# Substitutions in a minibinder against a DUF4296 domain-containing protein

The target was a DUF4296 domain-containing protein.

Target sequence: MVRICFLCLFLLSIYSCKQKTQIPSNLLDEDKMVEIITQLEITQAYFKIKSVSPDSISSTNHYQKQQFDSIFKQHNISYEAFNNSLMYYASEPNKIMEIYSQVVVSLSEQQASFH

Starting binder: NDDGGDDGFASSFKRAIDERIMLIRSFLRFIAVVVDNADDDDEEAVVAAVKPAVRPFKRSLMGDYDNQ

All structures and outcomes here were computed rather than measured, so read every effect on binding as a prediction.

## Design 1: M62E and Y65L

For M62E with Y65L, the predicted outcome was a loss of affinity relative to the starting binder. Met62, in the binder's second helix, had rested against target Leu40, Phe68, Phe72 and Tyr79. Tyr65, in the following loop, had shared those three rings and hydrogen-bonded to target Asp69. Neither replacement held a steady contact, which suggests that this aromatic patch disliked a carboxylate, missed the tyrosine, or both.

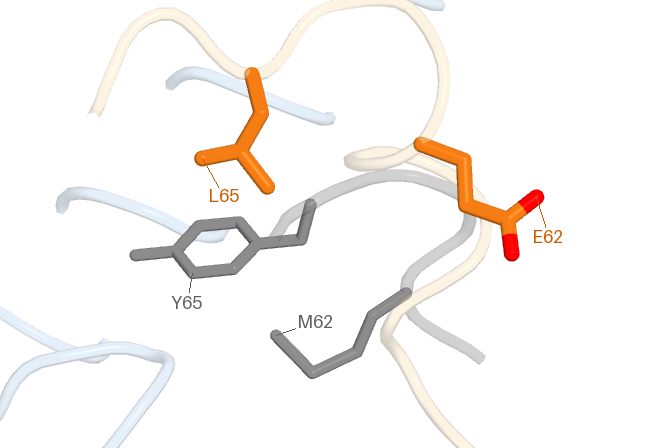
Y65L and M62E with the old binder overlaid on the new pose, old side chains gray and new ones orange; target residues, otherwise blue, are too distant to appear. Only one of the repeated predictions is pictured each time, with dashes for its possible hydrogen bonds; only those that persist from model to model count as bonds in the text.

## Design 2: F57R, M62N and D66E

In the F57R/M62N/D66E variant, the modelled interaction was greatly weakened. Binder Phe57 had leaned on target Tyr100, and binder Asp66 had hydrogen-bonded to target Tyr79. None of the new residues engaged the target steadily, and the binder shifted position. Making two hydrophobic contact residues polar was a plausible cause, though the lost hydrogen bond may have contributed.

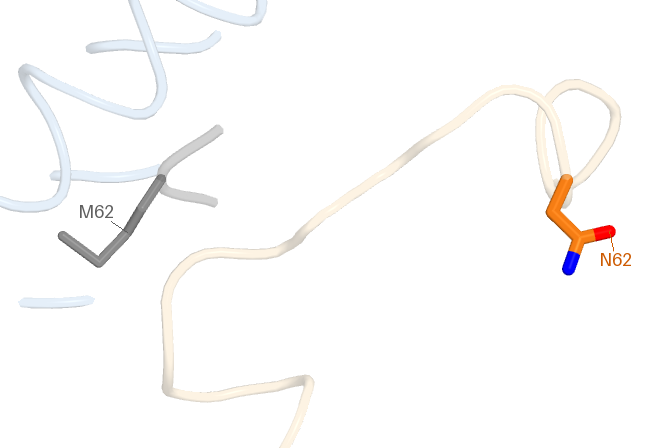
M62N with the old binder overlaid on the new pose and no target residue near enough to draw.

## Design 3: F9N and R25Y

With F9N and R25Y, the binder was predicted to be neither tighter nor weaker, so neither was kept. In its first helix, Phe9 had covered target Tyr46, Ile49 and Phe114, whereas Asn9 only grazed the last. Binder Tyr25 settled against target Val104, which the arginine had scarcely reached. Either the ring at position 9 mattered little or the new contact offset its loss.

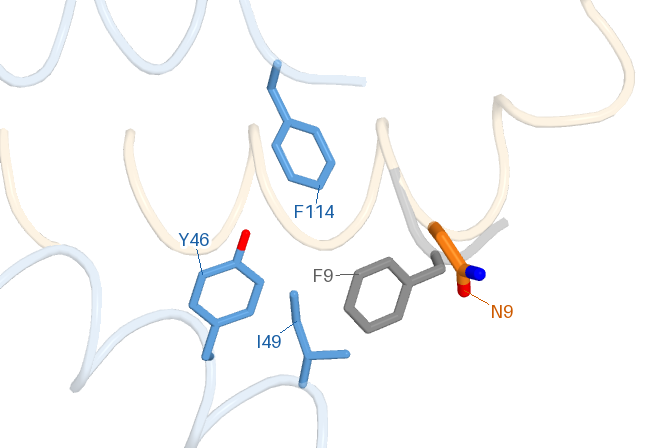
F9N beside target Tyr46, Ile49 and Phe114.

## Design 4: E44P, L61A and M62Y

The E44P/L61A/M62Y variant performed worse in the predictions than the best design so far, still the starting binder. Binder Ala61 lost the leucine's contacts with target Leu40, Glu41 and Gln44, and Tyr62 found no steady place on the aromatic patch. Binder Glu44 had hardly touched the target, but proline could have disturbed the second helix. Any of the three might have been responsible.

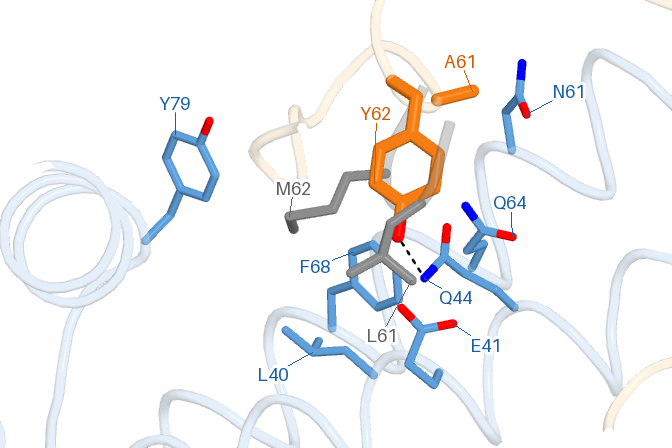
M62Y and L61A with target residues including Leu40, Glu41, Gln44, Phe68 and Tyr79.

## Design 5: F13Y, E19L and K58R

The prediction for F13Y, E19L and K58R was essentially unchanged affinity, and they were set aside. Binder Tyr13 kept the phenylalanine's contacts with target Tyr46, Ile49 and Phe114, but not Ile42 or Ala45. Binder Leu19 gave up a salt bridge to target Lys48, while Arg58 retained the hydrogen bond to target Asn83 and lost the one to Tyr79. Those two lost polar links therefore looked dispensable.

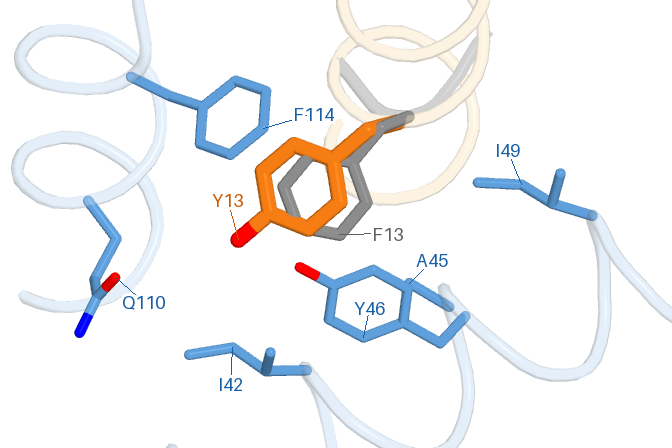
F13Y among target Ile42, Ala45, Tyr46, Ile49, Gln110 and Phe114.

## Design 6: F27R and Y65K

In the F27R/Y65K variant, the computed interaction was weakened. Binder Phe27 had packed against target Tyr100, but Arg27 only brushed that ring and target Glu41. Binder Lys65 kept none of the tyrosine's contacts. Although both sites offered an acidic target residue, flexible positive side chains apparently made poor substitutes for the rings.

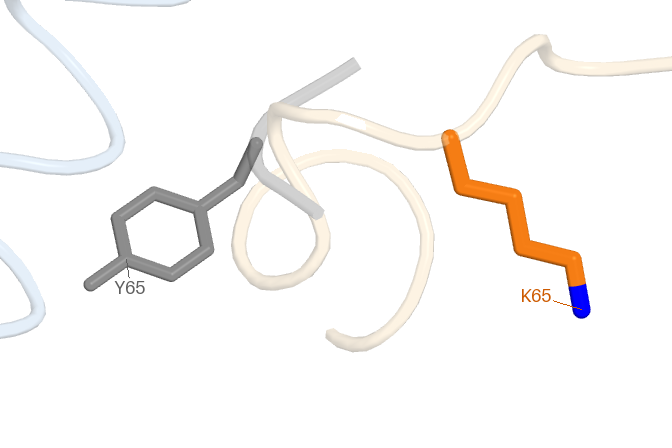
Y65K with the old binder superimposed on the new pose and no target residue within drawing range.

## Design 7: F9E and I21M

Once F9E and I21M were introduced, expected binding stayed about the same, and the starting binder remained in place. Binder Met21 kept the isoleucine's contact with target Leu107 and added Ser108. Binder Glu9 merely skimmed target Ile49 and Phe114, another hint that the phenylalanine there contributed little.

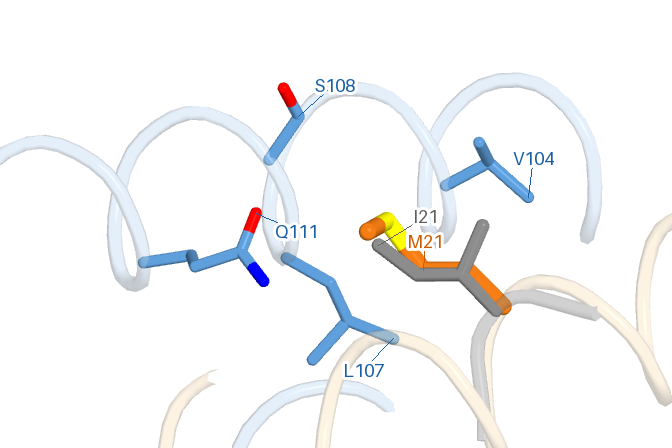
I21M near target Val104, Leu107, Ser108 and Gln111.

## Design 8: F13N, I24T and F57I

Against the target, F13N/I24T/F57I was predicted to do worse than the best design so far. Binder Asn13 lost target Ile42, Ala45 and Tyr46. Binder Thr24 held target Tyr100 and Val104 but released Glu41, and binder Ile57 hardly reached that tyrosine. Packing thinned at three places together, which probably explained the loss without singling out one substitution.

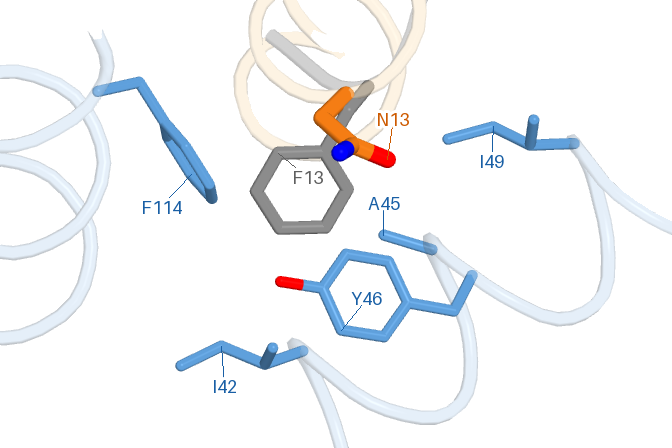
F13N facing target Ile42, Ala45, Tyr46, Ile49 and Phe114.

## Design 9: E44D and L61V

For E44D with L61V, the predicted outcome was no real change in affinity, and neither was carried forward. Binder Val61 still touched target Leu40 and Glu41, losing only Gln44, while binder Asp44 made no steady contact. Unlike alanine, valine seemed large enough to preserve the useful packing at position 61.

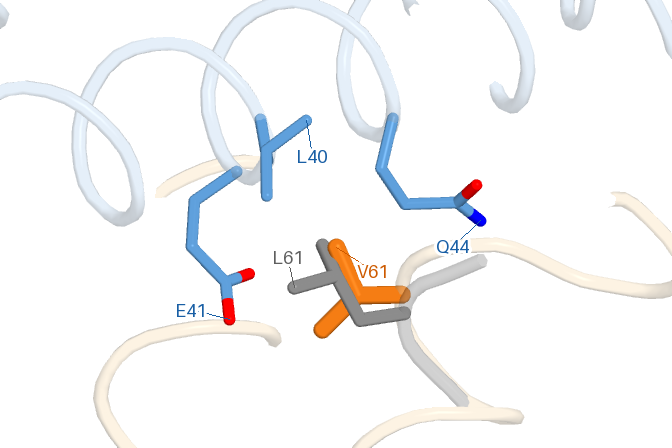
L61V alongside target Leu40, Glu41 and Gln44.

## Design 10: F13H, E19Q and E44Y

In the F13H/E19Q/E44Y variant, the modelled interaction was much weaker. Binder His13 hydrogen-bonded to the target backbone at Ile42 and Tyr46 but left Ile49 and Phe114, and binder Phe9 and Ala10 also came off the latter. Binder Gln19 lacked the salt bridge to target Lys48, and Tyr44 found no steady partner. Since positions 19 and 44 had tolerated other changes, the likeliest problem was a polar ring on a hydrophobic surface.

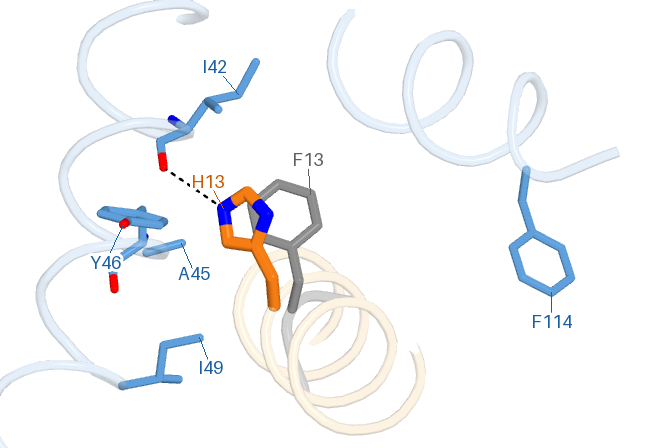
F13H with target Ile42, Ala45, Tyr46, Ile49 and Phe114.

## Design 11: K14V and R20T

Introducing K14V and R20T gave a weaker predicted binder. Val14 preserved the backbone hydrogen bond to target Gln111 but lost the lysine's packing against target Phe114. Binder Thr20 still touched target Glu41, without the arginine's salt bridge, and the bridge from binder Glu19 to target Lys48 also disappeared. The long original side chains may have supplied reach as well as charge.

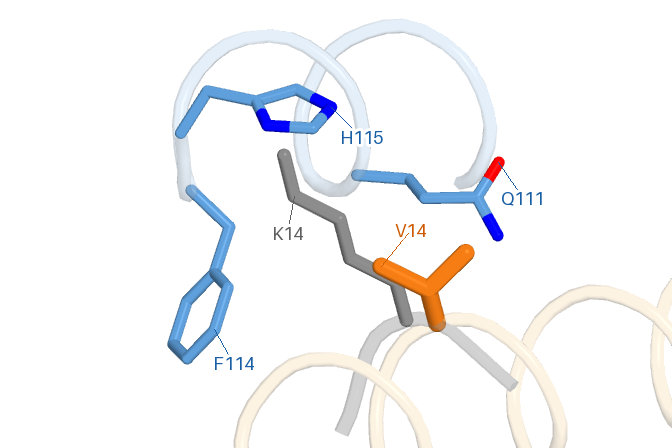
K14V next to target Gln111, Phe114 and His115.

## Design 12: S12L, M62L and Y65E

The S12L/M62L/Y65E variant was computed to perform worse than the best design so far. Binder Leu12 touched target Ile49 just as serine had. Binder Leu62 held target Phe68 and Tyr79 but missed Leu40 and Phe72, and binder Glu65 made no lasting contact. A carboxylate was presumably ill suited to a site built from aromatic rings and target Asp69.

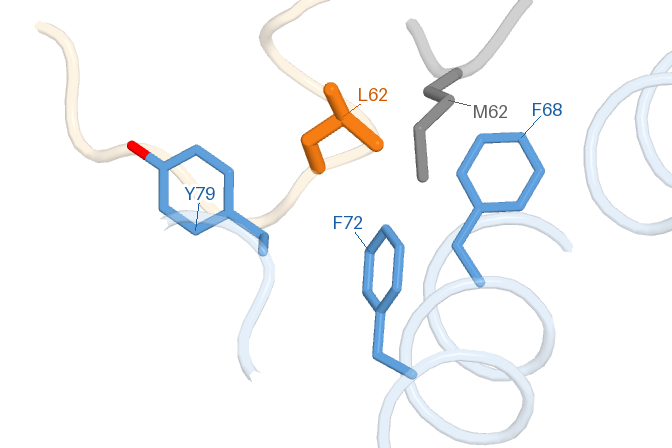
M62L with target Phe68, Phe72 and Tyr79, the old binder overlaid on the new pose.

## Design 13: A10V and F13L

The predicted outcome for A10V with F13L was a gain of affinity, making this the best design so far, and both were carried forward. Binder Leu13 kept target Ala45, Tyr46, Ile49 and Phe114, losing Ile42. Binder Val10 only grazed target Phe114 and His115, while binder Ile17 traded target Ile42 and Ala45 for Phe114. The contacts did not readily explain the gain, though a smaller, still hydrophobic residue at 13 may have let the helix sit more comfortably.

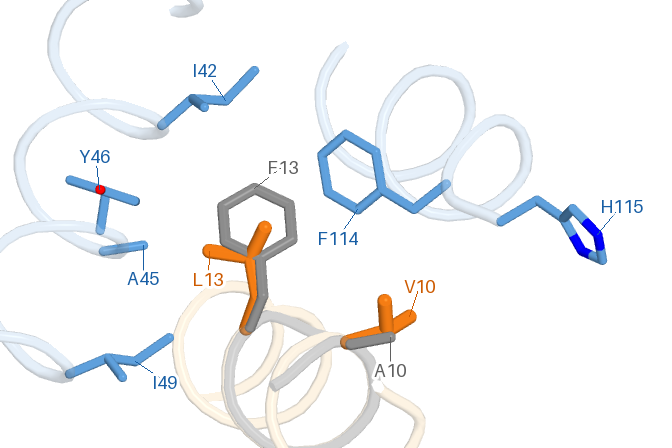
F13L and A10V with target Ile42, Ala45, Tyr46, Ile49, Phe114 and His115.

## Design 14: M62I and Y65V

When M62I and Y65V were added to the A10V/F13L binder, the predicted interaction was greatly weakened. Binder Ile62 stayed on target Phe68 and Tyr79, exchanging Phe72 for Leu40. Binder Val65 lost all of the tyrosine's packing and its hydrogen bond to target Asp69. With position 62 still engaged, removal of the tyrosine looked like the larger cost.

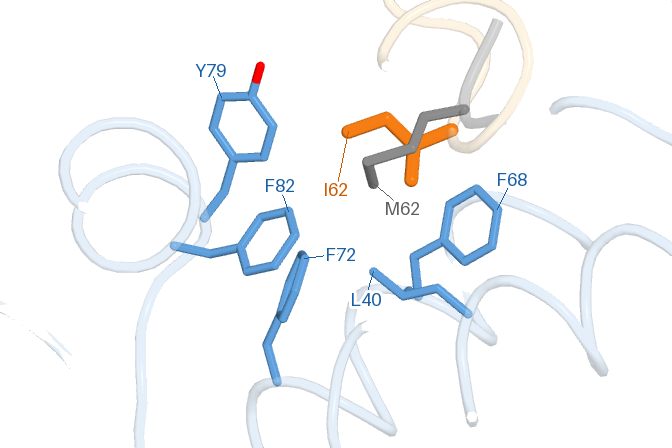
M62I among target Leu40, Phe68, Phe72, Tyr79 and Phe82.

## Design 15: I24W and Y65Q

With I24W and Y65Q in place, the binder was expected to be far weaker than the best design so far. Trp24 reached target Ile37 and Val103, left Val104 and hydrogen-bonded to Glu41, while binder Gln65 only brushed target Tyr79. The added contacts may have failed to repay the loss of Tyr65, or the bulky indole may have carried its own penalty.

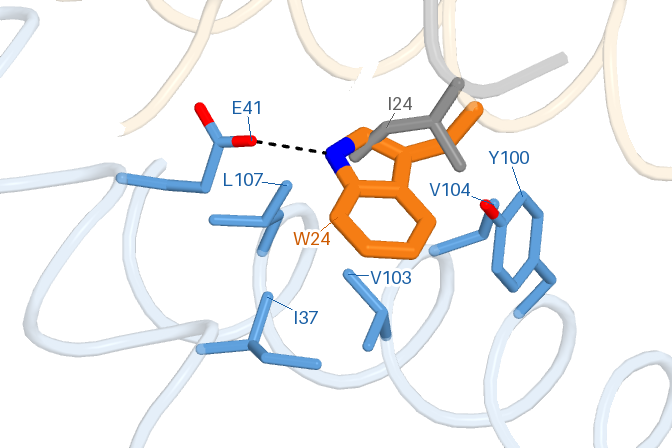
I24W with target Ile37, Glu41, Tyr100, Val103, Val104 and Leu107.

## Design 16: I31V, P52A and F57L

The I31V/P52A/F57L variant was predicted to outperform the best design so far, and all three substitutions were kept. Like their predecessors, binder Val31 touched target Met97, Leu57 touched target Tyr100, and Ala52 had no steady partner. Elsewhere, binder Phe27 gained target Ile96, Val50 gained target Ala90 and Pro93, and Val54 lost target Met87. Replacing a helical proline could have improved how the second helix sat, but no design tested that alone.

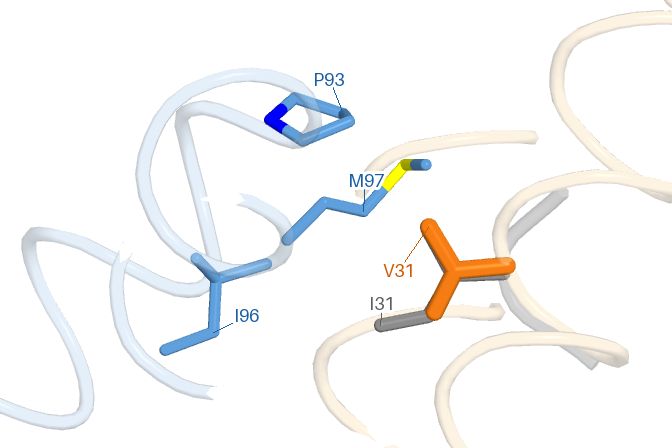
I31V near target Pro93, Ile96 and Met97.

## Design 17: F9Y and E19K

For F9Y with E19K, predicted affinity was about that of design 16, and neither was adopted. Binder Tyr9 lay against target Tyr46 and Ile49 as phenylalanine had. Binder Lys19 lost the salt bridge to target Lys48, and tolerance of this charge reversal again suggested that the bridge added little.

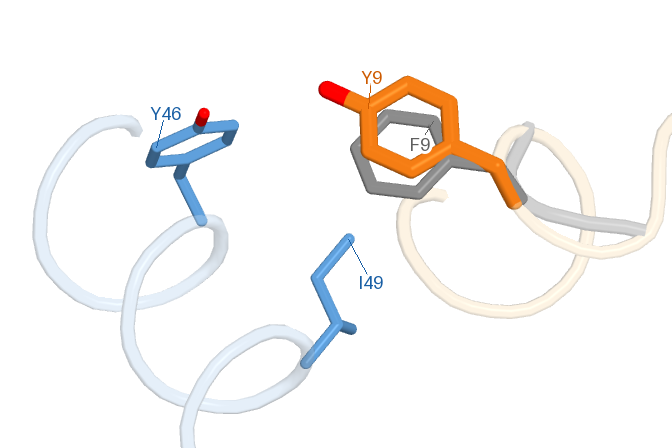
F9Y beside target Tyr46 and Ile49.

## What this target wants from a binder

The overall best was design 16, carrying A10V, F13L, I31V, P52A and F57L. It was predicted to bind far better than the starting binder, with a confidently modelled interface.

Final sequence: NDDGGDDGFVSSLKRAIDERIMLIRSFLRFVAVVVDNADDDDEEAVVAAVKAAVRPLKRSLMGDYDNQ

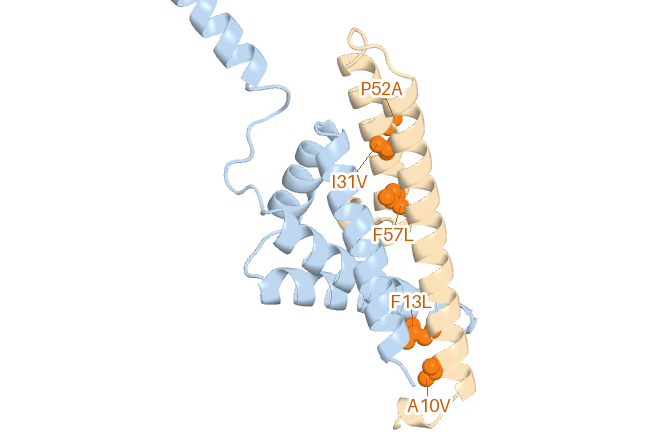
The whole final complex, with the target pale blue, the binder pale orange and side chains that differ from the start as orange spheres.

The predictions most consistently favored keeping binder Met62 and Tyr65 against target Phe68, Phe72 and Tyr79: a flexible hydrophobic chain beside a ring able to hydrogen-bond to target Asp69. Every design that replaced either fared worse, even with hydrophobic replacements, although none changed just one residue.

At binder position 13, they favored a largely nonpolar side chain against target Tyr46, Ile49 and Phe114, with leucine in the best design and phenylalanine or tyrosine acceptable. Around target Tyr100, the preferred set was binder Ile24, Phe27 and Leu57, the last introduced together with Val31 and Ala52. They also supported leucine or valine at 61, and retaining Lys14 and Arg20, which salt-bridged to target Glu41.

Binder positions 9 and 19 appeared permissive. The predictions argued against asparagine or histidine at 13, charges on the aromatic patches, and giving up hydrophobic packing for an extra hydrogen bond.